Designing a minibinder against a bacterial cytidine deaminase

Target, bacterial cytidine deaminase: MILTKSILSAYEKGLAAQENSYAPYSNFKVGAALKVQGSDEIFVGCNVENASYGATICAERNAIWSSVAKLGKQKLDFLIVITNTEEPSVPCALCLQVLSEFDEGDLPIYLANHEGIKYMIYLCELLPRPFTSFPKNNEVVIE

Starting minibinder: SPNLYVLLVRVDRAESEAEMDGYARQLVAGFNALSAQKRAEMVQVFKDYFPSDAFDGFADMSDEEQIELLKDEVRRSR

A model of the two together, with the target as the first chain:
Amino acid sequence: MILTKSILSAYEKGLAAQENSYAPYSNFKVGAALKVQGSDEIFVGCNVENASYGATICAERNAIWSSVAKLGKQKLDFLIVITNTEEPSVPCALCLQVLSEFDEGDLPIYLANHEGIKYMIYLCELLPRPFTSFPKNNEVVIE
Amino acid sequence: SPNLYVLLVRVDRAESEAEMDGYARQLVAGFNALSAQKRAEMVQVFKDYFPSDAFDGFADMSDEEQIELLKDEVRRSR
Repeated sequence: MILTKSILSAYEKGLAAQENSYAPYSNFKVGAALKVQGSDEIFVGCNVENASYGATICAERNAIWSSVAKLGKQKLDFLIVITNTEEPSVPCALCLQVLSEFDEGDLPIYLANHEGIKYMIYLCELLPRPFTSFPKNNEVVIE
Repeated sequence: SPNLYVLLVRVDRAESEAEMDGYARQLVAGFNALSAQKRAEMVQVFKDYFPSDAFDGFADMSDEEQIELLKDEVRRSR
């Protein structure tokens, strides 16, 4: 795993975003830092919990949506996910599915905690068969 | 314990000599508190961050030599 200036700068920004996490129900604090292709800007996010957990927004989706709001749809360069756990956690399935809308599976995802960046794993290793399309013209087979 | 990755970025982005010196001292103190295995891993991070052979033998340098090397590599990369 090679840690470039861009990756380490993003890690610092993701850590800062993690401090703003709103997680009163789980105490599971997550920061995210996203680099898109074609921009040097790092987009950050943190999880924002809701008492109705279905309304909770993960840090990863927060960062992606912020990038789309500013730049429109872009190809992704890398993602850093920072958790307040001894062993860094992988993104949840919802976040993996959202990431798959912007990447073909070769997105490097860096998993980190307060001690540093611990692992790199590709999106396709976490979600090898994402839902990517609907059948055209509702060609559902009815028997 | 201090986050050495954050300290490395802060040394690199320091806007004054005093700020750079302060972060470099914290980084070196944290580095020398690491196990030998983690020191070797961190030296590789420095070599990748500042593409430079100057970090060969870094773990065996005195604290002041380590501080000055880090500051010199920041200055060289600007």

All structures here are computed, and each change in binding reflects a model's assessment of the predicted interface rather than a measurement.

1. Q: Valine 45, in the binder's third helix, lightly brushes the target's Leu3 and Leu8. What follows from mutating valine 45 to glutamate? A: A large predicted loss, with no reliable bound arrangement, so the starting design remains the running best. A charge is probably costly beside two leucines, which offer it no polar partner.

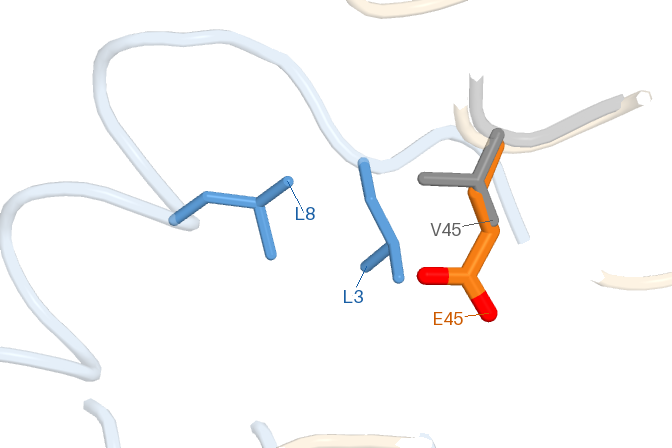
Valine 45 to glutamate near target Leu3 and Leu8, with the old side chain gray, the new one orange and target residues blue. Each close-up shows one of several predicted models, with close polar atoms joined by dashes; a bond that most other predictions lack is treated as absent in the text.

2. Q: The binder's Phe50 lies in a loop and grazes target Lys5. How does phenylalanine 50 to proline fare? A: It is computed to be strongly unfavorable and is dropped. The model cannot place this binder with confidence. So faint a contact hardly explains that, but proline may distort the loop or remove support within the binder.

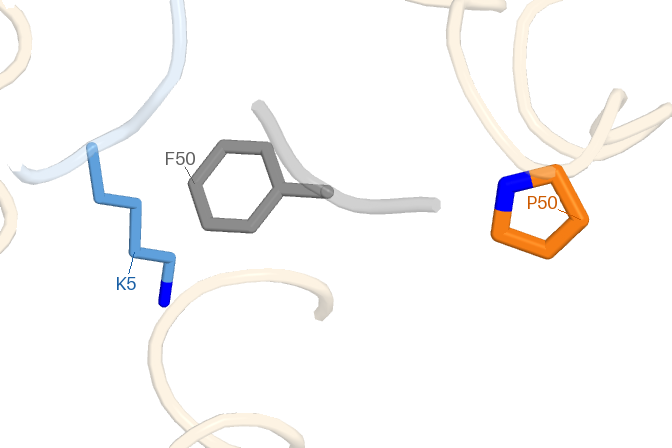
Phenylalanine 50 to proline, with target Lys5.

3. Q: Tyr49, on the binder's third helix, rests against target Lys5 and Leu8. What does tyrosine 49 to isoleucine do? A: It is expected to enhance affinity greatly, and becomes the running best. Ile49 keeps both contacts and adds target Leu3 and Thr4, suggesting that a compact, branched side chain fits here better than a ring. Elsewhere, binder Lys38 gains a salt bridge to target Glu115 and binder Leu8 meets target Leu8, while binder Arg13 loses its hydrogen bond to target Ser9.

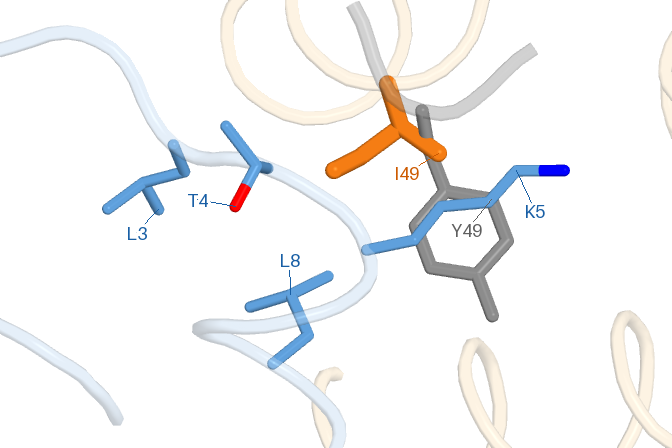
Tyrosine 49 to isoleucine, with target Leu3, Thr4, Lys5 and Leu8.

4. Q: Arg13, on the binder's first helix, now forms a salt bridge with target Glu12. What if the charge is reversed, arginine 13 to glutamate? A: The result is a predicted gain, and Glu13 is carried forward. The salt bridge is gone and the new side chain sits near the like charge of Glu12, so the contacts do not explain the improvement.

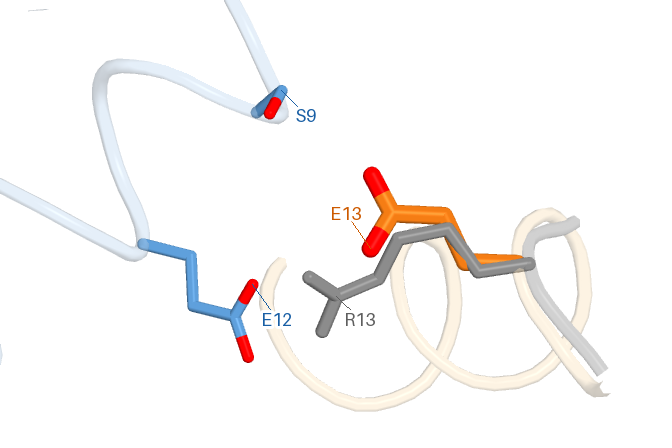
Arginine 13 to glutamate, with target Ser9 and Glu12.

5. Q: Binder Tyr5 nestles among target Leu8, Tyr11, Glu115, Gly116 and Ile117. Binder Asp12 pairs with target Lys5, Glu13 is near target Glu12, and Ile49 covers target Leu3, Thr4, Lys5 and Leu8. What comes of combining tyrosine 5 to threonine, aspartate 12 to tryptophan, glutamate 13 to asparagine and isoleucine 49 to lysine? A: This is expected to be a far weaker binder, without a dependable pose, and is set aside. Shrinking the ring or placing a positive charge near target Lys5 could each hurt, but the effects cannot be separated.

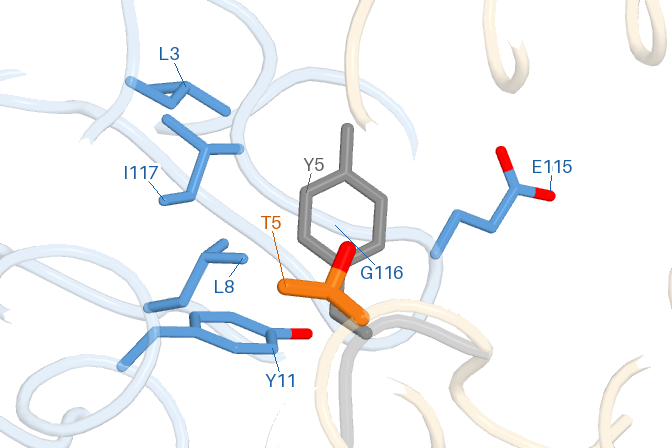
Tyrosine 5 to threonine, with target residues including Leu8, Tyr11 and Ile117.

6. Q: Alongside Tyr5, the binder's Val9 touches target Leu8 and Ser9, its Lys38 pairs with target Glu115, and its Val45 meets target Leu3. How do tyrosine 5 to phenylalanine, valine 9 to isoleucine, lysine 38 to isoleucine and valine 45 to phenylalanine work together? A: They are predicted to be very damaging, and none is kept. No convincing complex emerges. Crowding from the larger side chains at 9 and 45, or removal of the salt bridge, may contribute.

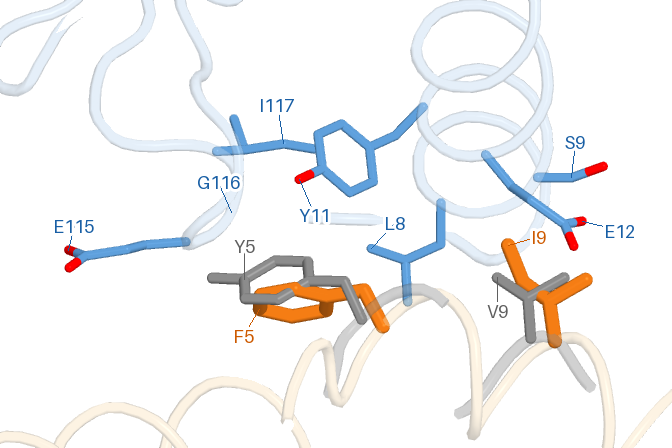
Tyrosine 5 to phenylalanine and valine 9 to isoleucine, with target residues including Leu8, Ser9 and Tyr11.

7. Q: Asn3, in a loop near the start of the binder, hydrogen bonds to target Tyr11 and the backbone of target His114. What happens with asparagine 3 to tyrosine? A: Affinity is expected to fall sharply, and Asn3 stays. The binder's placement becomes uncertain, probably because a bulky ring cannot reproduce the small amide's hydrogen bonds.

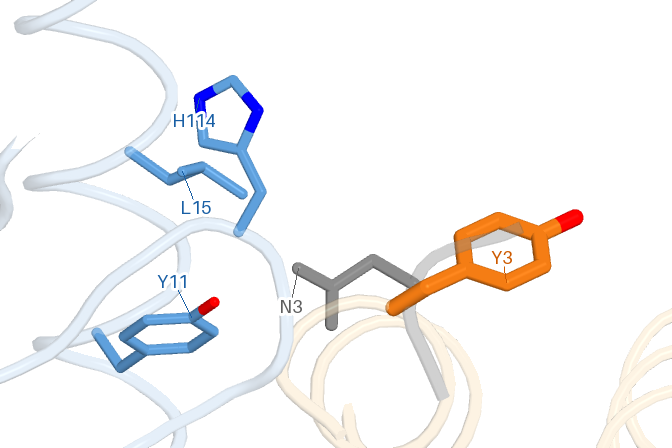
Asparagine 3 to tyrosine, with target Tyr11, Leu15 and His114.

8. Q: Asp48, on the binder's third helix, lies against target Ile2 and Leu3 and hydrogen bonds to the Leu3 backbone. What is the effect of aspartate 48 to threonine? A: It is computed to be unfavorable, so the running best stands. Thr48 touches only Ile2. Its shorter reach likely leaves the target's backbone without this hydrogen bond partner.

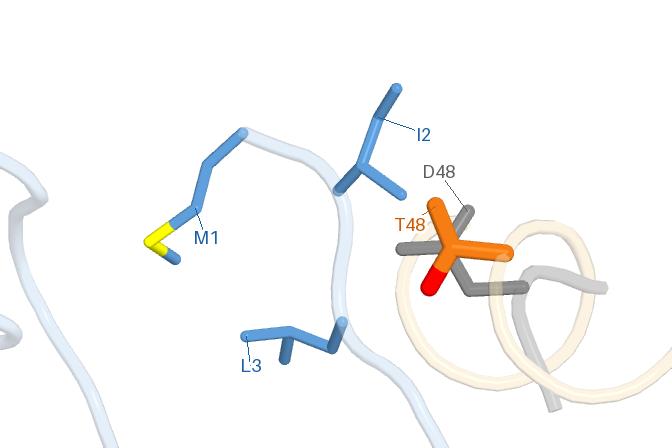
Aspartate 48 to threonine, with target Met1, Ile2 and Leu3.

9. Q: On the binder's first helix, Tyr5 lies between target Leu8 and Ile117, Val6 touches target Glu12 with Glu13 nearby, and Asp12 pairs with target Lys5. What about tyrosine 5 to histidine, valine 6 to tyrosine, aspartate 12 to asparagine and glutamate 13 to valine? A: The set brings a large predicted loss and is discarded. The model finds no trustworthy pose. Much of the helix's binding face changes at once, so no single mutation can be blamed.

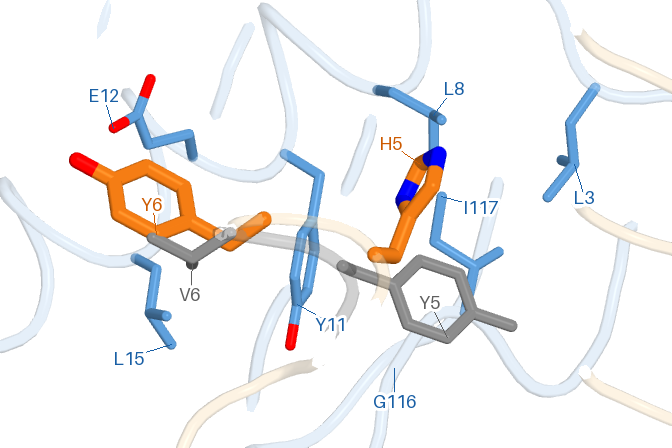
Tyrosine 5 to histidine and valine 6 to tyrosine, with target residues including Leu8, Tyr11 and Glu12.

10. Q: Binder Asp12 forms its salt bridge with target Lys5, which also hydrogen bonds to binder Ser77. The binder's loop residues Leu34 and Arg78 make no lasting target contact. What results from aspartate 12 to asparagine, leucine 34 to alanine, serine 77 to proline and arginine 78 to glutamate? A: Together they are predicted to be advantageous, and all four enter the running best. Asn12 still lies against Lys5 and now hydrogen bonds to it, while the other three have no steady target contact. Binder Lys38 bonds to the backbone of target Glu115, and binder Ile49 slips away from target Leu3. A neutral partner for Lys5 appears sufficient, though the gain belongs to the group.

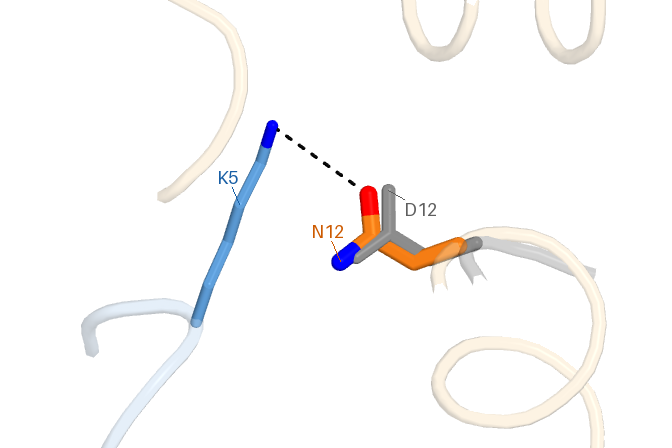
Aspartate 12 to asparagine, with target Lys5.

11. Q: Binder Glu13 now hydrogen bonds to target Ser9 while remaining close to target Glu12. How does glutamate 13 to isoleucine turn out? A: It is expected to reduce affinity severely, leaving the pose in doubt, and Glu13 is retained. Isoleucine removes the like charge but cannot hydrogen bond. Arginine and glutamate have both reached Ser9, so this spot seems to suit a long polar side chain.

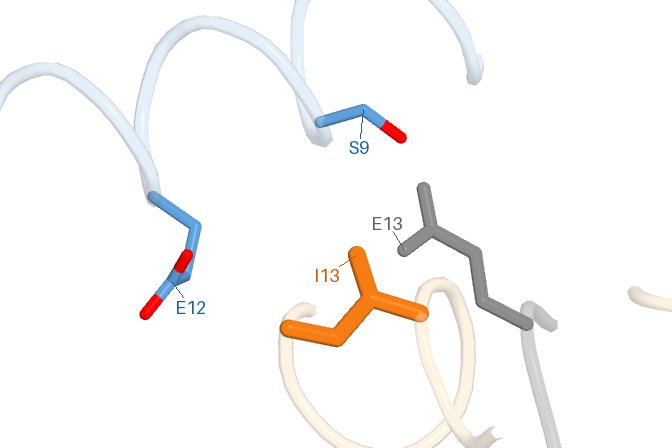
Glutamate 13 to isoleucine, with target Ser9 and Glu12.

12. Q: Binder Asn3 bonds to target Tyr11 and His114, and Glu13 to target Ser9. Binder Val9 contacts target Leu8, Ser9 and Glu12, and Ile49 target Thr4, Lys5 and Leu8. What do asparagine 3 to aspartate, valine 9 to alanine, glutamate 13 to leucine and isoleucine 49 to leucine yield? A: A much weaker binder is expected, with no credible docking, and the running best is unchanged. Leu13 echoes the previous step, but thinner packing at 9 or the lost amide at 3 could matter as much.

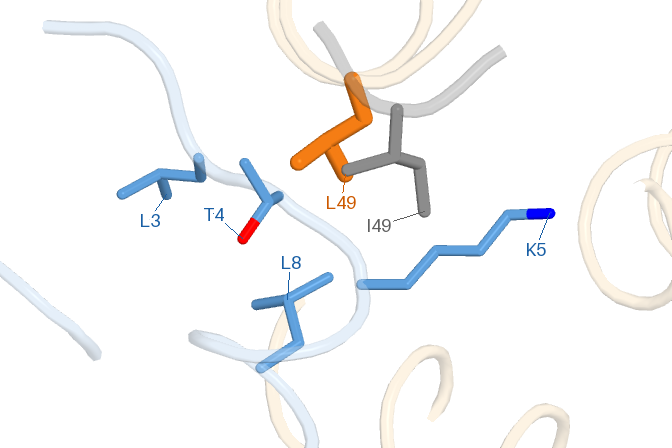
Isoleucine 49 to leucine, with target Leu3, Thr4, Lys5 and Leu8.

13. Q: Binder Asn3 still links target Tyr11 and the His114 backbone. What does asparagine 3 to phenylalanine bring? A: Computed binding suffers heavily, and the mutation is dropped. As with tyrosine, no pose can be trusted. Two rings with the same outcome suggest that this site needs a small hydrogen bonding group.

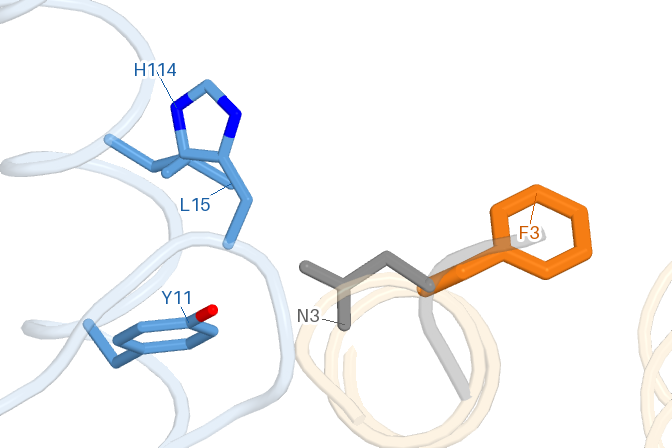
Asparagine 3 to phenylalanine, with target Tyr11, Leu15 and His114.

14. Q: Lys38, on the binder's third helix, hydrogen bonds to the backbone of target Glu115 and sits near target Lys118. What follows from lysine 38 to arginine? A: It is predicted to be highly damaging, so lysine stays. Arg38 keeps the hydrogen bond and the nearby like charge, and adds packing against Glu115. These contacts do not account for the loss.

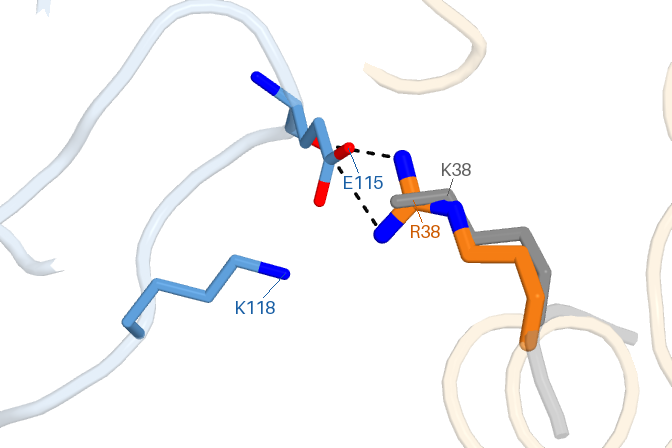
Lysine 38 to arginine, with target Glu115 and Lys118.

15. Q: Binder Leu8 skims target Leu8, Asn12 bonds to target Lys5, Ala40 has no steady target contact, and Ile49 meets target Thr4, Lys5 and Leu8. What happens with leucine 8 to isoleucine, asparagine 12 to aspartate, alanine 40 to lysine and isoleucine 49 to tyrosine? A: The combination is computed to be strongly unfavorable and is not kept. Asp12 restores the salt bridge, while binder positions 8 and 40 remain peripheral. Tyr49 misses target Thr4, and binder Tyr5, Val9 and Val45 lose target Ile117, Glu12 and Leu3, respectively. Step 3 makes the returning tyrosine a likely contributor.

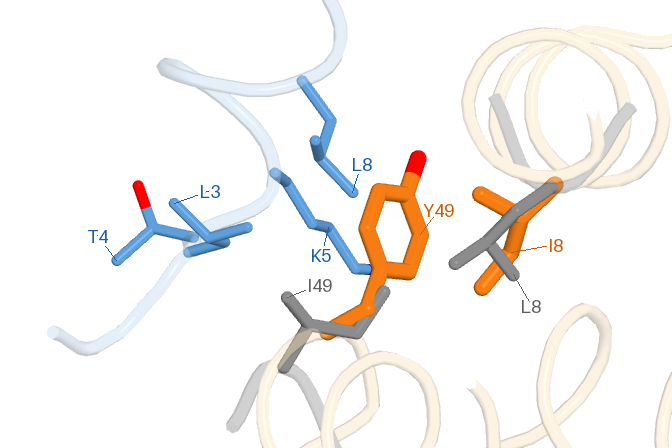
Isoleucine 49 to tyrosine and leucine 8 to isoleucine, with target Leu3, Thr4, Lys5 and Leu8.

16. Q: Binder Tyr5 keeps its broad contact around target Tyr11 and Ile117, while Glu13, Lys38 and Asp48 hydrogen bond to target Ser9, Glu115 and Leu3, respectively. How do tyrosine 5 to phenylalanine, glutamate 13 to aspartate, lysine 38 to arginine and aspartate 48 to glutamate fare? A: Though each is conservative, together they give a large predicted loss and no reliable complex, and they are dropped. Arg38 was unfavorable alone, so little can be inferred about the others.

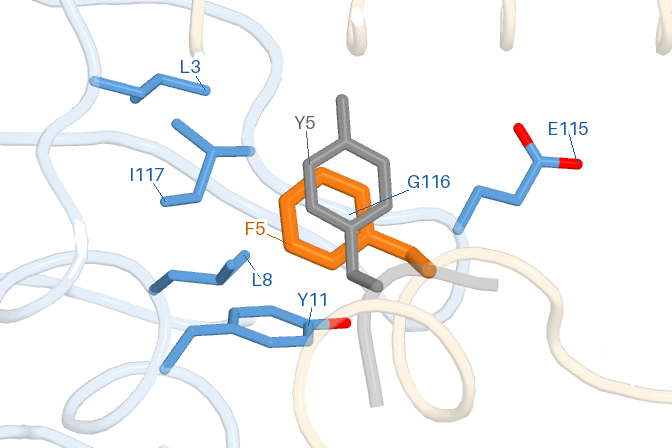
Tyrosine 5 to phenylalanine, with target residues including Leu8, Tyr11 and Ile117.

The overall best comes from step 10 and carries the mutations of steps 3, 4 and 10. Its interface is predicted with confidence, and it is expected to be a far stronger binder than the start.

Final minibinder: SPNLYVLLVRVNEAESEAEMDGYARQLVAGFNAASAQKRAEMVQVFKDIFPSDAFDGFADMSDEEQIELLKDEVRRPE

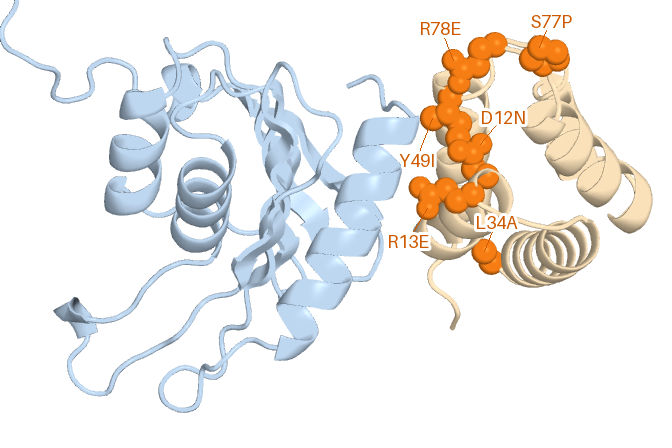
The whole final complex, with the target pale blue, the binder pale orange and side chains that differ from the start as orange spheres.

The predictions favor a binder that surrounds the target's Leu8 with well-fitted packing. Isoleucine at binder position 49 is the clearest single improvement, supported by small, nonpolar Val45 and Val9. Binder Tyr5 spans the surface from target Leu8 to Ile117, although it was never changed alone.

Around this core, the predictions favor hydrogen bonds from binder Asn3 to target Tyr11 and His114, Asp48 to the target's Leu3 backbone, Lys38 to its Glu115 backbone, and Glu13 to its Ser9. Binder Asn12 is a suitable partner for target Lys5, and binder Arg10 supplies a salt bridge to target Glu12. They argue against rings at binder position 3, isoleucine at 13, arginine at 38, glutamate at 45, threonine at 48, tyrosine at 49 and proline at 50.